# Nanobody design against an ATP synthase F1 delta/epsilon N-terminal domain

This site mixes two kinds of chemistry: exposed hydrophobic side chains, mostly on β-strands, and positively charged lysines and arginines. A binder has to cover the greasy surface without leaving those charges short of water or partners. The target is a bacterial protein containing the N-terminal domain of the ATP synthase F1 delta/epsilon subunit, and the binder is a nanobody (VHH). All structures and outcomes here are computed, not measured, and real binding may differ.

Target: MAEQPRFKVKVFSPYQTFYKGTALSLSAQNATGPFDVLFNHGNFFTLISPGIVRVDTGYDTVEIEVTRGIMRVADNNVTLFANV

Starting nanobody: QVQLVESGGGLVQAGGSLRLSCTASGYTLSDFALAWYRQAPGKERELVAAIFGKTLKDYADSVKGRFTISRDNTKNTVSLQMDSLKPEDTAVYYCNAAEDDVNADPDLNFWGQGTQVTVSS

Computed backbone of the complex, before any changes:
């Protein structure tokens, strides 16, 4: 049985964790515009522009409003540190 | 035991300068997120300055051009140089450090105890 590959995601702030789990995809935005992260995304480190970050868990969509933040993508891990 | 210890706060006249330092013990400061926050009486804690990764710096609009964040890896320290201080800068200043280890339990997100900065007119 084939399964879509998953990667790990943590979205947190200095004050709380908004999401910690796995995902099929993540969508966000930076200064160049919207972007998506899938399994095996290359290494990536970016400021996040204001907007909604969407995490597709395969079961539902988790939406997190971010005013600004920093995201690192590496080794099928995504960490978003939001300063909201 | 992980500990972030702030120093350098105090009383200063408007227009003056202070340099805050935050030294970590039991923990090596990360290459992910290091920041200074402040909280004035009756207000929410707000971001003042941050270093993201090795070189990406970000500042609150109210402090741009006056404050400079820096780090010294050999001393395991992050600092905030505060110039042209105004009475509005009066607050408790907190050091914050976070890691990008998605597997960490508990999450690696540390706060200092805070240092008071008071700017008199």
């Amino acid at each position: 049985m084939a399964e879509q590959p998953r990667f790990k995601v943590k979205v947190f702030s200095p004050y709380q964790t908004f999401y910690k789990g796995t995902a099929l995809s993540l969508s966000a935005q930076n200064a160049t515009g919207p972007f998506d992260v899938l399994f095996n995304h290359g290494n990536f480190f970016t400021l996040i522009s204001p907007g909604i970050v969407r995490v597709d868990t395969g079961y539902d969509t988790v939406e997190i409003e971010v005013t600004r933040g920093i995201m690192r993508v590496a080794d099928n891990n995504v960490t978003l540190f939001a300063n909201v | 035991q992980v500990q972030l210890v702030e120093s350098g706060g105090g009383l200063v006249q408007a227009g003056g300068s202070l340099r805050l330092s935050c030294t970590a013990s039991g923990y090596t400061l990360s290459d992910f997120a290091l920041a200074w926050y402040r909280q004035a009486p009756g207000k929410e804690r707000e971001l003042v300055a941050a270093i993201f990764g090795k070189t990406l710096k970000d500042y609150a609009d109210s402090v741009k051009g006056r404050f400079t964040i820096s780090r010294d890896n050999t001393k395991n320290t992050v600092s905030l140089q505060m110039d042209s201080l105004k009475p509005e800068d009066t607050a408790v200043y907190y050091c914050n450090a976070a890691e990008d280890d998605v597997n960490a339990d508990p999450d690696l997100n540390f706060w200092g105890q805070g240092t008071q900065v008071t700017v008199s007119s």

Numbering runs sequentially along each chain, with no antibody scheme. Every change is in the binder, and each mutant is built on and compared with the baseline, the best design up to that point.

1. Following D101→Y, the nanobody is predicted to bind the target more weakly. In the baseline, this CDR3 aspartate hydrogen-bonds to target K10 through its backbone. Tyrosine has the same backbone, yet the mutant has no reliable docked position, which suggests that the small acidic side chain matters to loop shape or charge. The change is dropped.

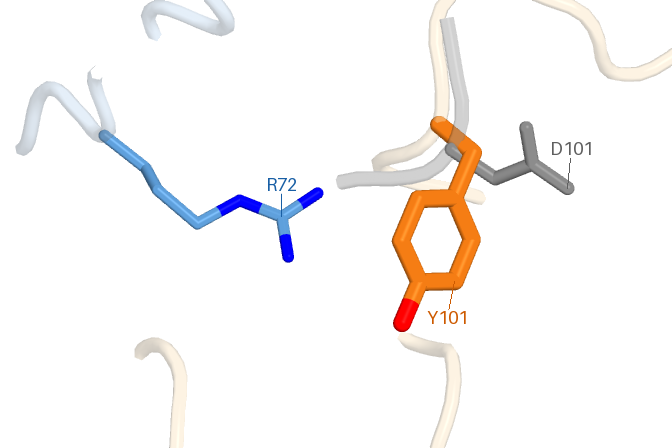
D101→Y near target R72, with the old side chain gray, the new one orange and target residues blue. Here and below, any dashes link polar atoms that lie close in one sampled model; the text counts only contacts that most of the models share.

2. Given F52→G/D58→Y, predicted binding drops sharply. In CDR2, F52 lies against target F45, L47 and I70, while D58 forms a salt bridge with target R68. The mutant gives up both a hydrophobic ring and a charge pair, and its placement becomes uncertain. Either loss could be responsible, and neither change is kept.

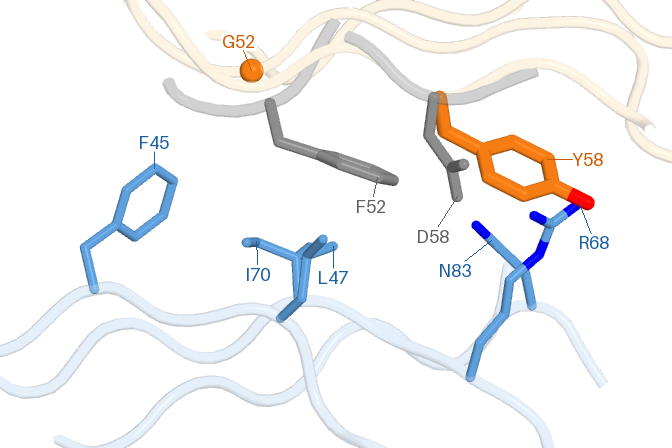
F52→G/D58→Y laid onto the baseline pose, with target F45, L47, R68 and I70.

3. Under D31→N, interaction with the target is expected to be largely unaffected. The CDR1 aspartate makes a backbone hydrogen bond to target R72, whereas the asparagine holds no consistent contact. Both that bond and the negative charge appear dispensable, and the baseline stands.

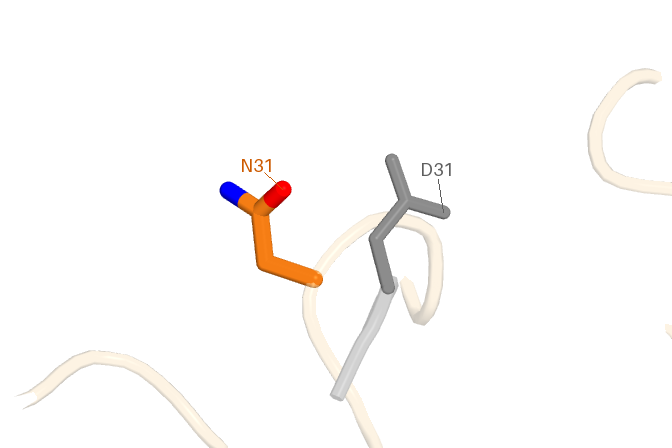
D31→N with the old binder laid onto the new pose, where no target residue is near enough to draw.

4. N103→E in CDR3 has a roughly neutral influence on modelled binding. A hydrogen bond to target K8 becomes a salt bridge, with some packing against the same lysine. The charges suit each other, but the new pair may gain little over the old bond once the cost of shedding water is paid. N103 stays.

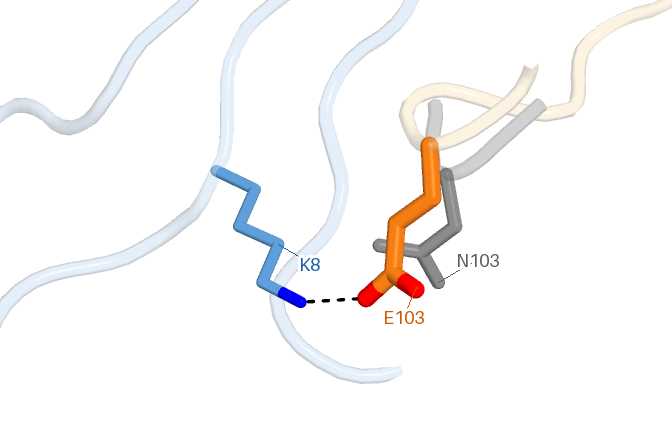
N103→E beside target K8.

5. For A98→G, the predicted verdict is an equivalent binder. The CDR3 alanine rests on target F12 and F81, while glycine only grazes F81. Elsewhere, binder L47 picks up a contact with target R68. The methyl group seems to add little by itself, but removing it brings no benefit, so the baseline keeps it.

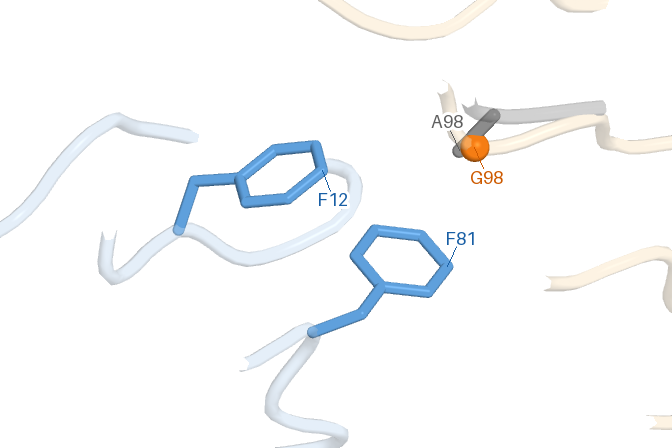
A98→G next to target F12 and F81.

6. Following F32→Y/V102→Y, the nanobody is predicted to bind about as strongly as before. In CDR1, Y32 keeps most of the phenylalanine's packing and adds hydrogen bonds to the target backbone at I70, T79 and F81. In CDR3, Y102 stays on target K8 but trades K10 and N77 for V9 and K20. Binder D100 and N103 lose hydrogen bonds to target T79 and K8, so gains and losses may cancel. Neither change is adopted.

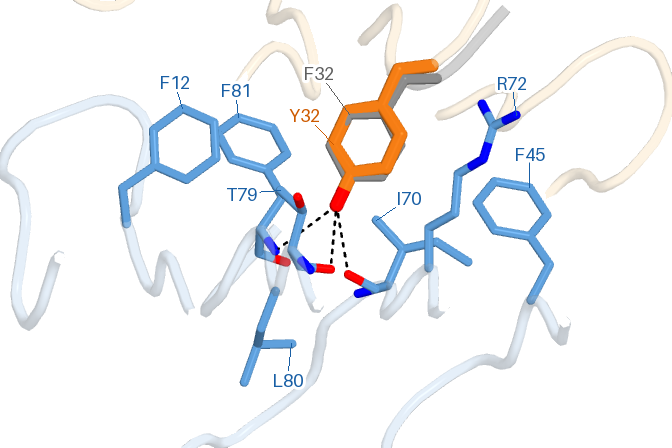
F32→Y among target F45, I70, R72, T79 and F81.

7. With N96→R/D101→P, computed binding drops steeply, and no dependable pose emerges. Both positions are in CDR3, where N96 skims target P14 and F81 and D101 bonds to target K10. Arginine brings a long, charged side chain to a hydrophobic spot, and proline restricts the loop and removes a backbone NH. Either could be disruptive, and both are discarded.

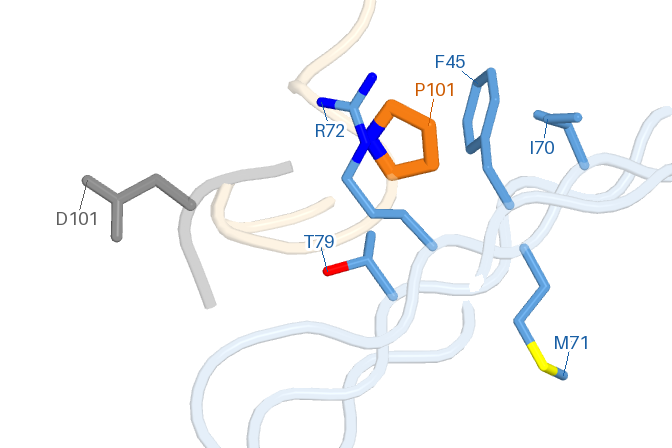
D101→P laid onto the baseline pose, with target F45, I70, R72 and T79.

8. Under D31→Q/A98→F, interaction with the target is predicted to be strongly disfavored. The model no longer places the binder with confidence. Since position 31 tolerates asparagine, the likelier cause is a phenyl ring crowding the space where A98 meets target F12 and F81, although the paired changes leave this unproven. The baseline is unchanged.

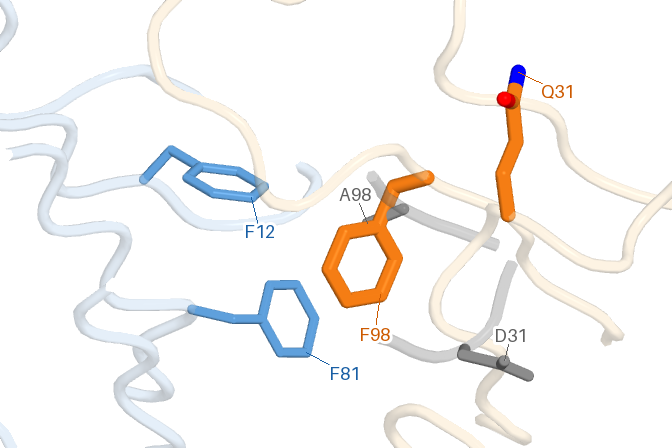
D31→Q/A98→F, shown with target F12 and F81.

9. L56→F/N109→S favors binding in the model. The CDR2 contact at position 56 moves from target L47 to F45, pairing aromatic rings, while S109 in CDR3 keeps the asparagine's packing and backbone-directed hydrogen bond at target P14. The interface also resettles: binder A35 and A50 reach target F81 and F52 reaches R72, as D31 and F32 let go of R72 and F32 leaves F45. Better hydrophobic coverage may explain the gain, but neither change can claim it alone. This mutant becomes the baseline.

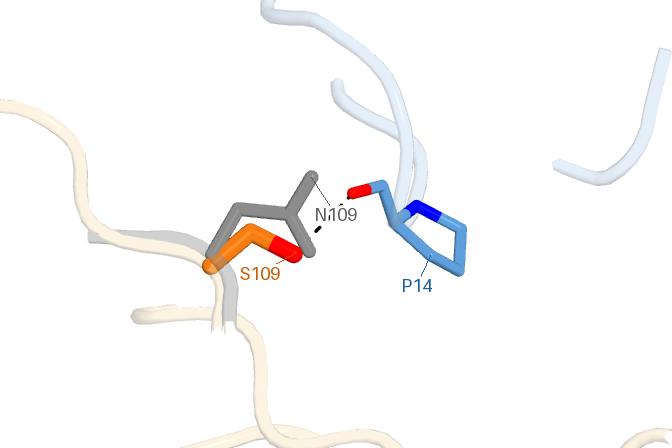
N109→S at target P14, with the old binder laid onto the new pose.

10. For V102→T, the computed verdict is a binder on a par with the baseline. Threonine has nearly the shape of valine and keeps its contacts with target K8, K10 and N77, adding V9 and a hydrogen bond to N77. This partly polar patch seems to accept a hydroxyl as readily as a methyl. V102 is retained.

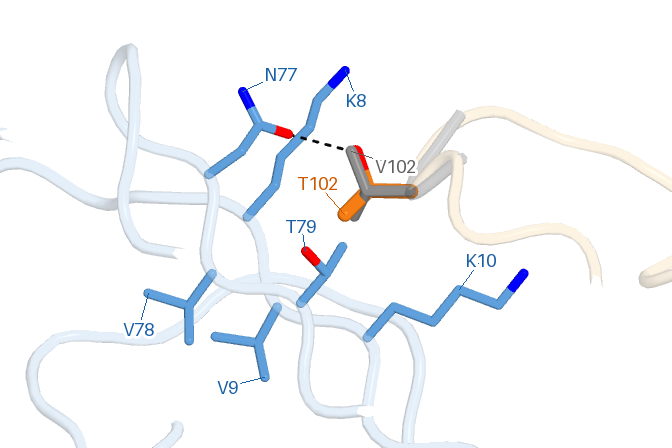
V102→T among target K8, V9, K10 and N77.

11. Following E99→L/D100→W, the nanobody is expected to bind more weakly. In CDR3, L99 preserves the backbone hydrogen bond to target K10. D100 rests only on target F12 in this baseline, whereas tryptophan spreads over F12, I70, R72, T79 and F81. However, binder F52 loses its packing on target T79, and D107 its packing on K20. The large ring may displace its neighbors, and removing two acids beside a basic surface may also cost something. Both changes are dropped.

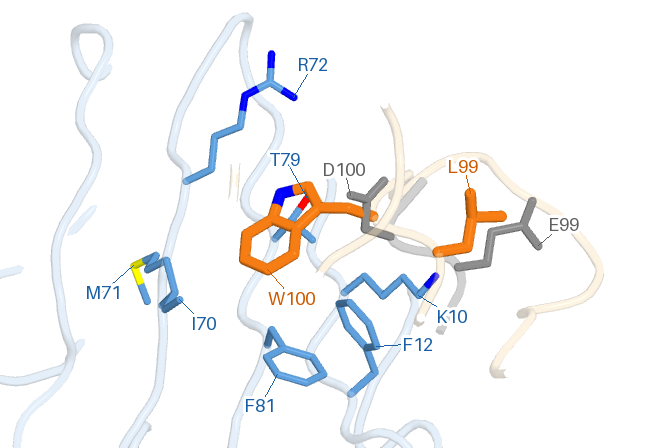
E99→L/D100→W with target K10, F12, I70, R72, T79 and F81.

12. Given D101→L, predicted binding falls a long way. The baseline's backbone hydrogen bond to target K10 gives way to a complex with no trustworthy pose. Leucine is much closer to aspartate in size than tyrosine is, so bulk alone is an unlikely cause. Every replacement so far removes the carboxylate, which points to a role for its charge or polarity. D101 stays.

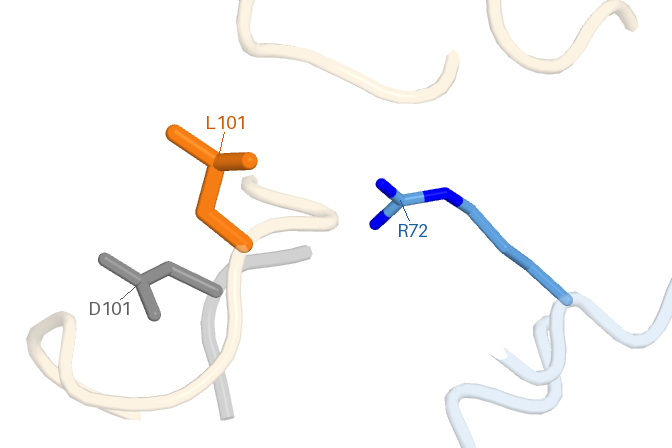
D101→L near target R72.

13. Under E99→S/D105→E, interaction with the target is favored in the prediction. Both changes are in CDR3. S99 keeps the backbone hydrogen bond to target K10, and the longer E105 forms a salt bridge with target K20, which the aspartate scarcely reaches. Binder D100 also gains a backbone hydrogen bond to target R72. The extra reach is a plausible cause, though it is not tested alone. D101 loses its bond to K10, so that bond is probably not why its aspartate matters. Both changes enter the baseline.

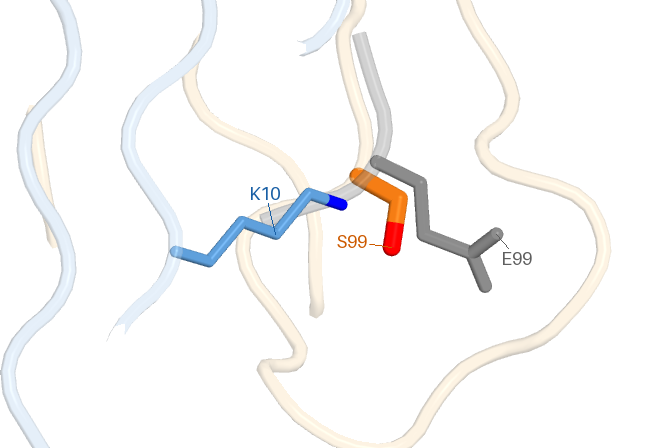
E99→S beside target K10.

14. D58→W/D100→F heavily disfavors modelled binding. W58 touches target R68 but loses the salt bridge to it, along with packing on target L47 and I70. F100 covers target F12, I70, T79 and F81 but gives up the salt bridge to R72. Binder D31 pairs with R72 instead, while framework Y37 loses its hydrogen bond to target N83. As in mutants 2 and 11, aromatic rings appear to be poor substitutes for these acids, though no mutant isolates either position. The baseline stands.

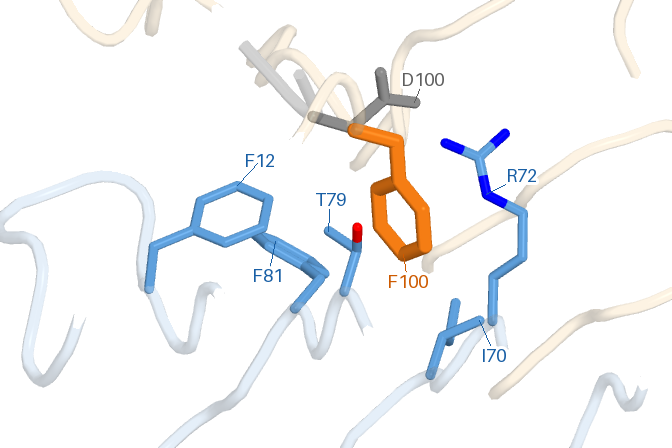
D100→F against target F12, I70, R72, T79 and F81.

15. For A33→V, the predicted verdict is an improved binder. This CDR1 position contacts target F12 and F81 both before and after. Elsewhere, binder D107 gains packing on target T17, and A35 comes away from F81. Valine's two extra carbons probably fill the space against the aromatic rings more snugly. As the only change, it earns the credit and joins the baseline.

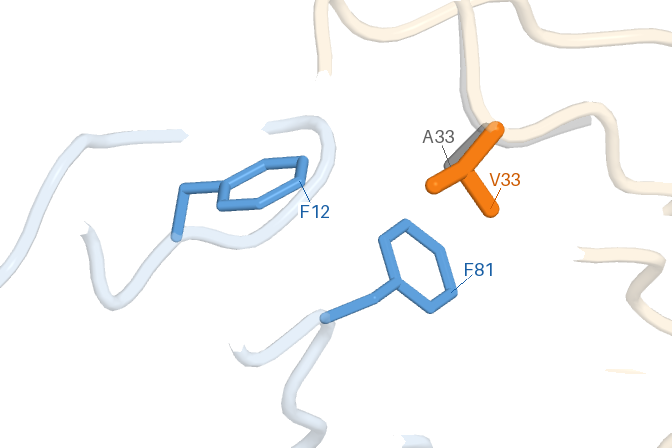
A33→V against target F12 and F81.

16. Following A98→V/P106→E, the nanobody is expected to bind about as strongly as the baseline. V98 extends the alanine's contact with target F12 to P14 and F81, while CDR3 position 106 has no lasting contact in either form. Binder E105 loses its salt bridge to target K20, and D107 its packing there, which may offset the added hydrophobic contact. Neither change is carried forward.

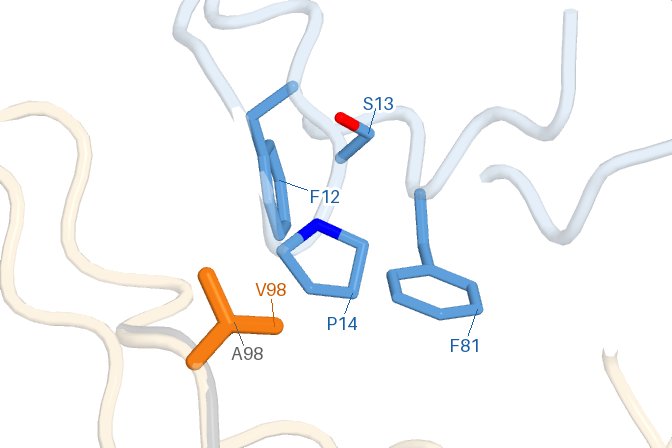
A98→V with target F12, P14 and F81.

17. With A98→P/N103→V, computed binding drops severely. The baseline has A98 on target F12 and N103 hydrogen-bonded to target K8, but the mutant finds no convincing pose. Proline may distort the base of CDR3, where glycine and valine are tolerated, and V103 cannot hydrogen-bond through its side chain as asparagine or glutamate can. The effects cannot be separated, and both changes are discarded.

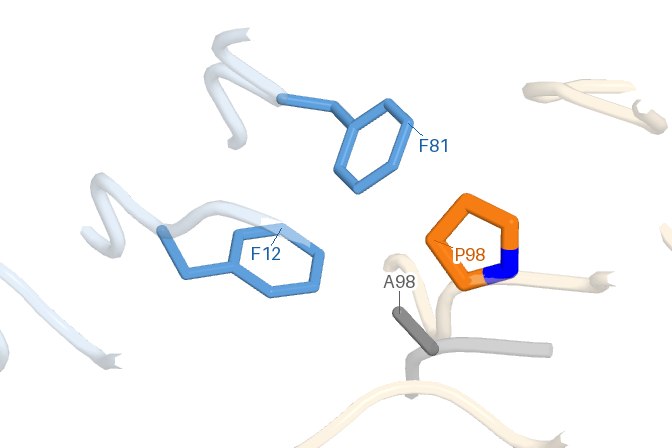
A98→P next to target F12 and F81.

18. Under G53→K/N96→M, interaction with the target is expected to be markedly disfavored. G53 in CDR2 only brushes target F45, whereas lysine lies against it and brings a positive charge close to target R72. M96 keeps the contact with target P14 and adds F81, but binder A50, F52 and D107 lose packing on target F81, T79 and T17, respectively. Charge repulsion is a likely contributor, although methionine may share the blame. Neither is kept.

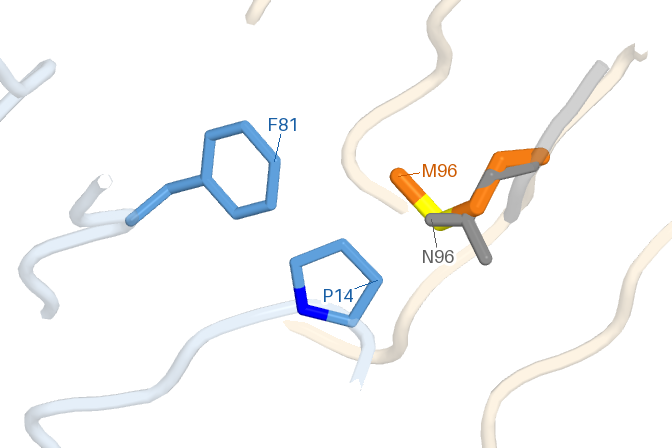
N96→M with target P14 and F81.

The best design overall is mutant 15, which carries A33→V/L56→F/E99→S/D105→E/N109→S. It is predicted to bind far better than the starting nanobody, and its interface is modelled with confidence.

Final nanobody: QVQLVESGGGLVQAGGSLRLSCTASGYTLSDFVLAWYRQAPGKERELVAAIFGKTFKDYADSVKGRFTISRDNTKNTVSLQMDSLKPEDTAVYYCNAASDDVNAEPDLSFWGQGTQVTVSS

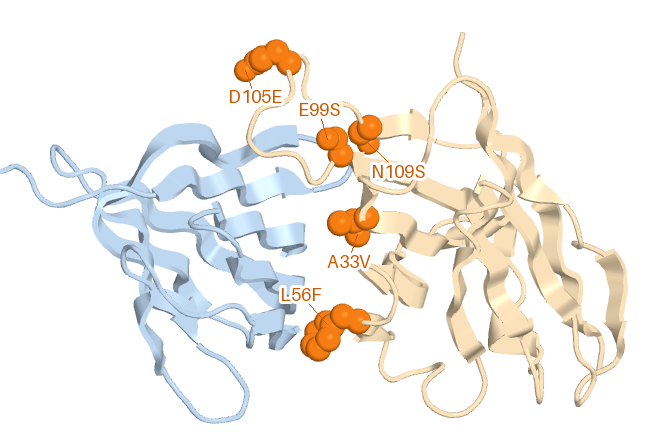
The final complex, with the target pale blue, the binder pale orange and side chains that differ from the start as orange spheres.

On the hydrophobic part of this target, the predictions favor a close fit over sheer size. Binder V33, A50 and a small residue at 98 cover target F12 and F81. Aromatic rings at binder 52 and 56 cover target F45 and I70, with F56 also reaching T46 and L47. Binder Y37, S109 and W111 gather around target P14, with W111 on Y15 and Y37 hydrogen-bonded to N83.

For the target's basic residues, the predictions favor acids that can reach them: binder D58 for R68, D100 for R72, E105 for K20, and D107 for both K10 and K20. Binder D101 is worth keeping even though its contacts do not explain its importance. Positions 31 and 102, and polar residues at 103, offer some latitude.

The changes to avoid are hydrophobic replacements of D101 and, on the weaker evidence of paired changes, aromatics at 58 or 100, glycine at 52, phenylalanine or proline at 98, long side chains at 96, and a positive charge near target R72. Extra contact area alone does not raise predicted binding, especially when it costs a charge pair or unsettles neighboring residues.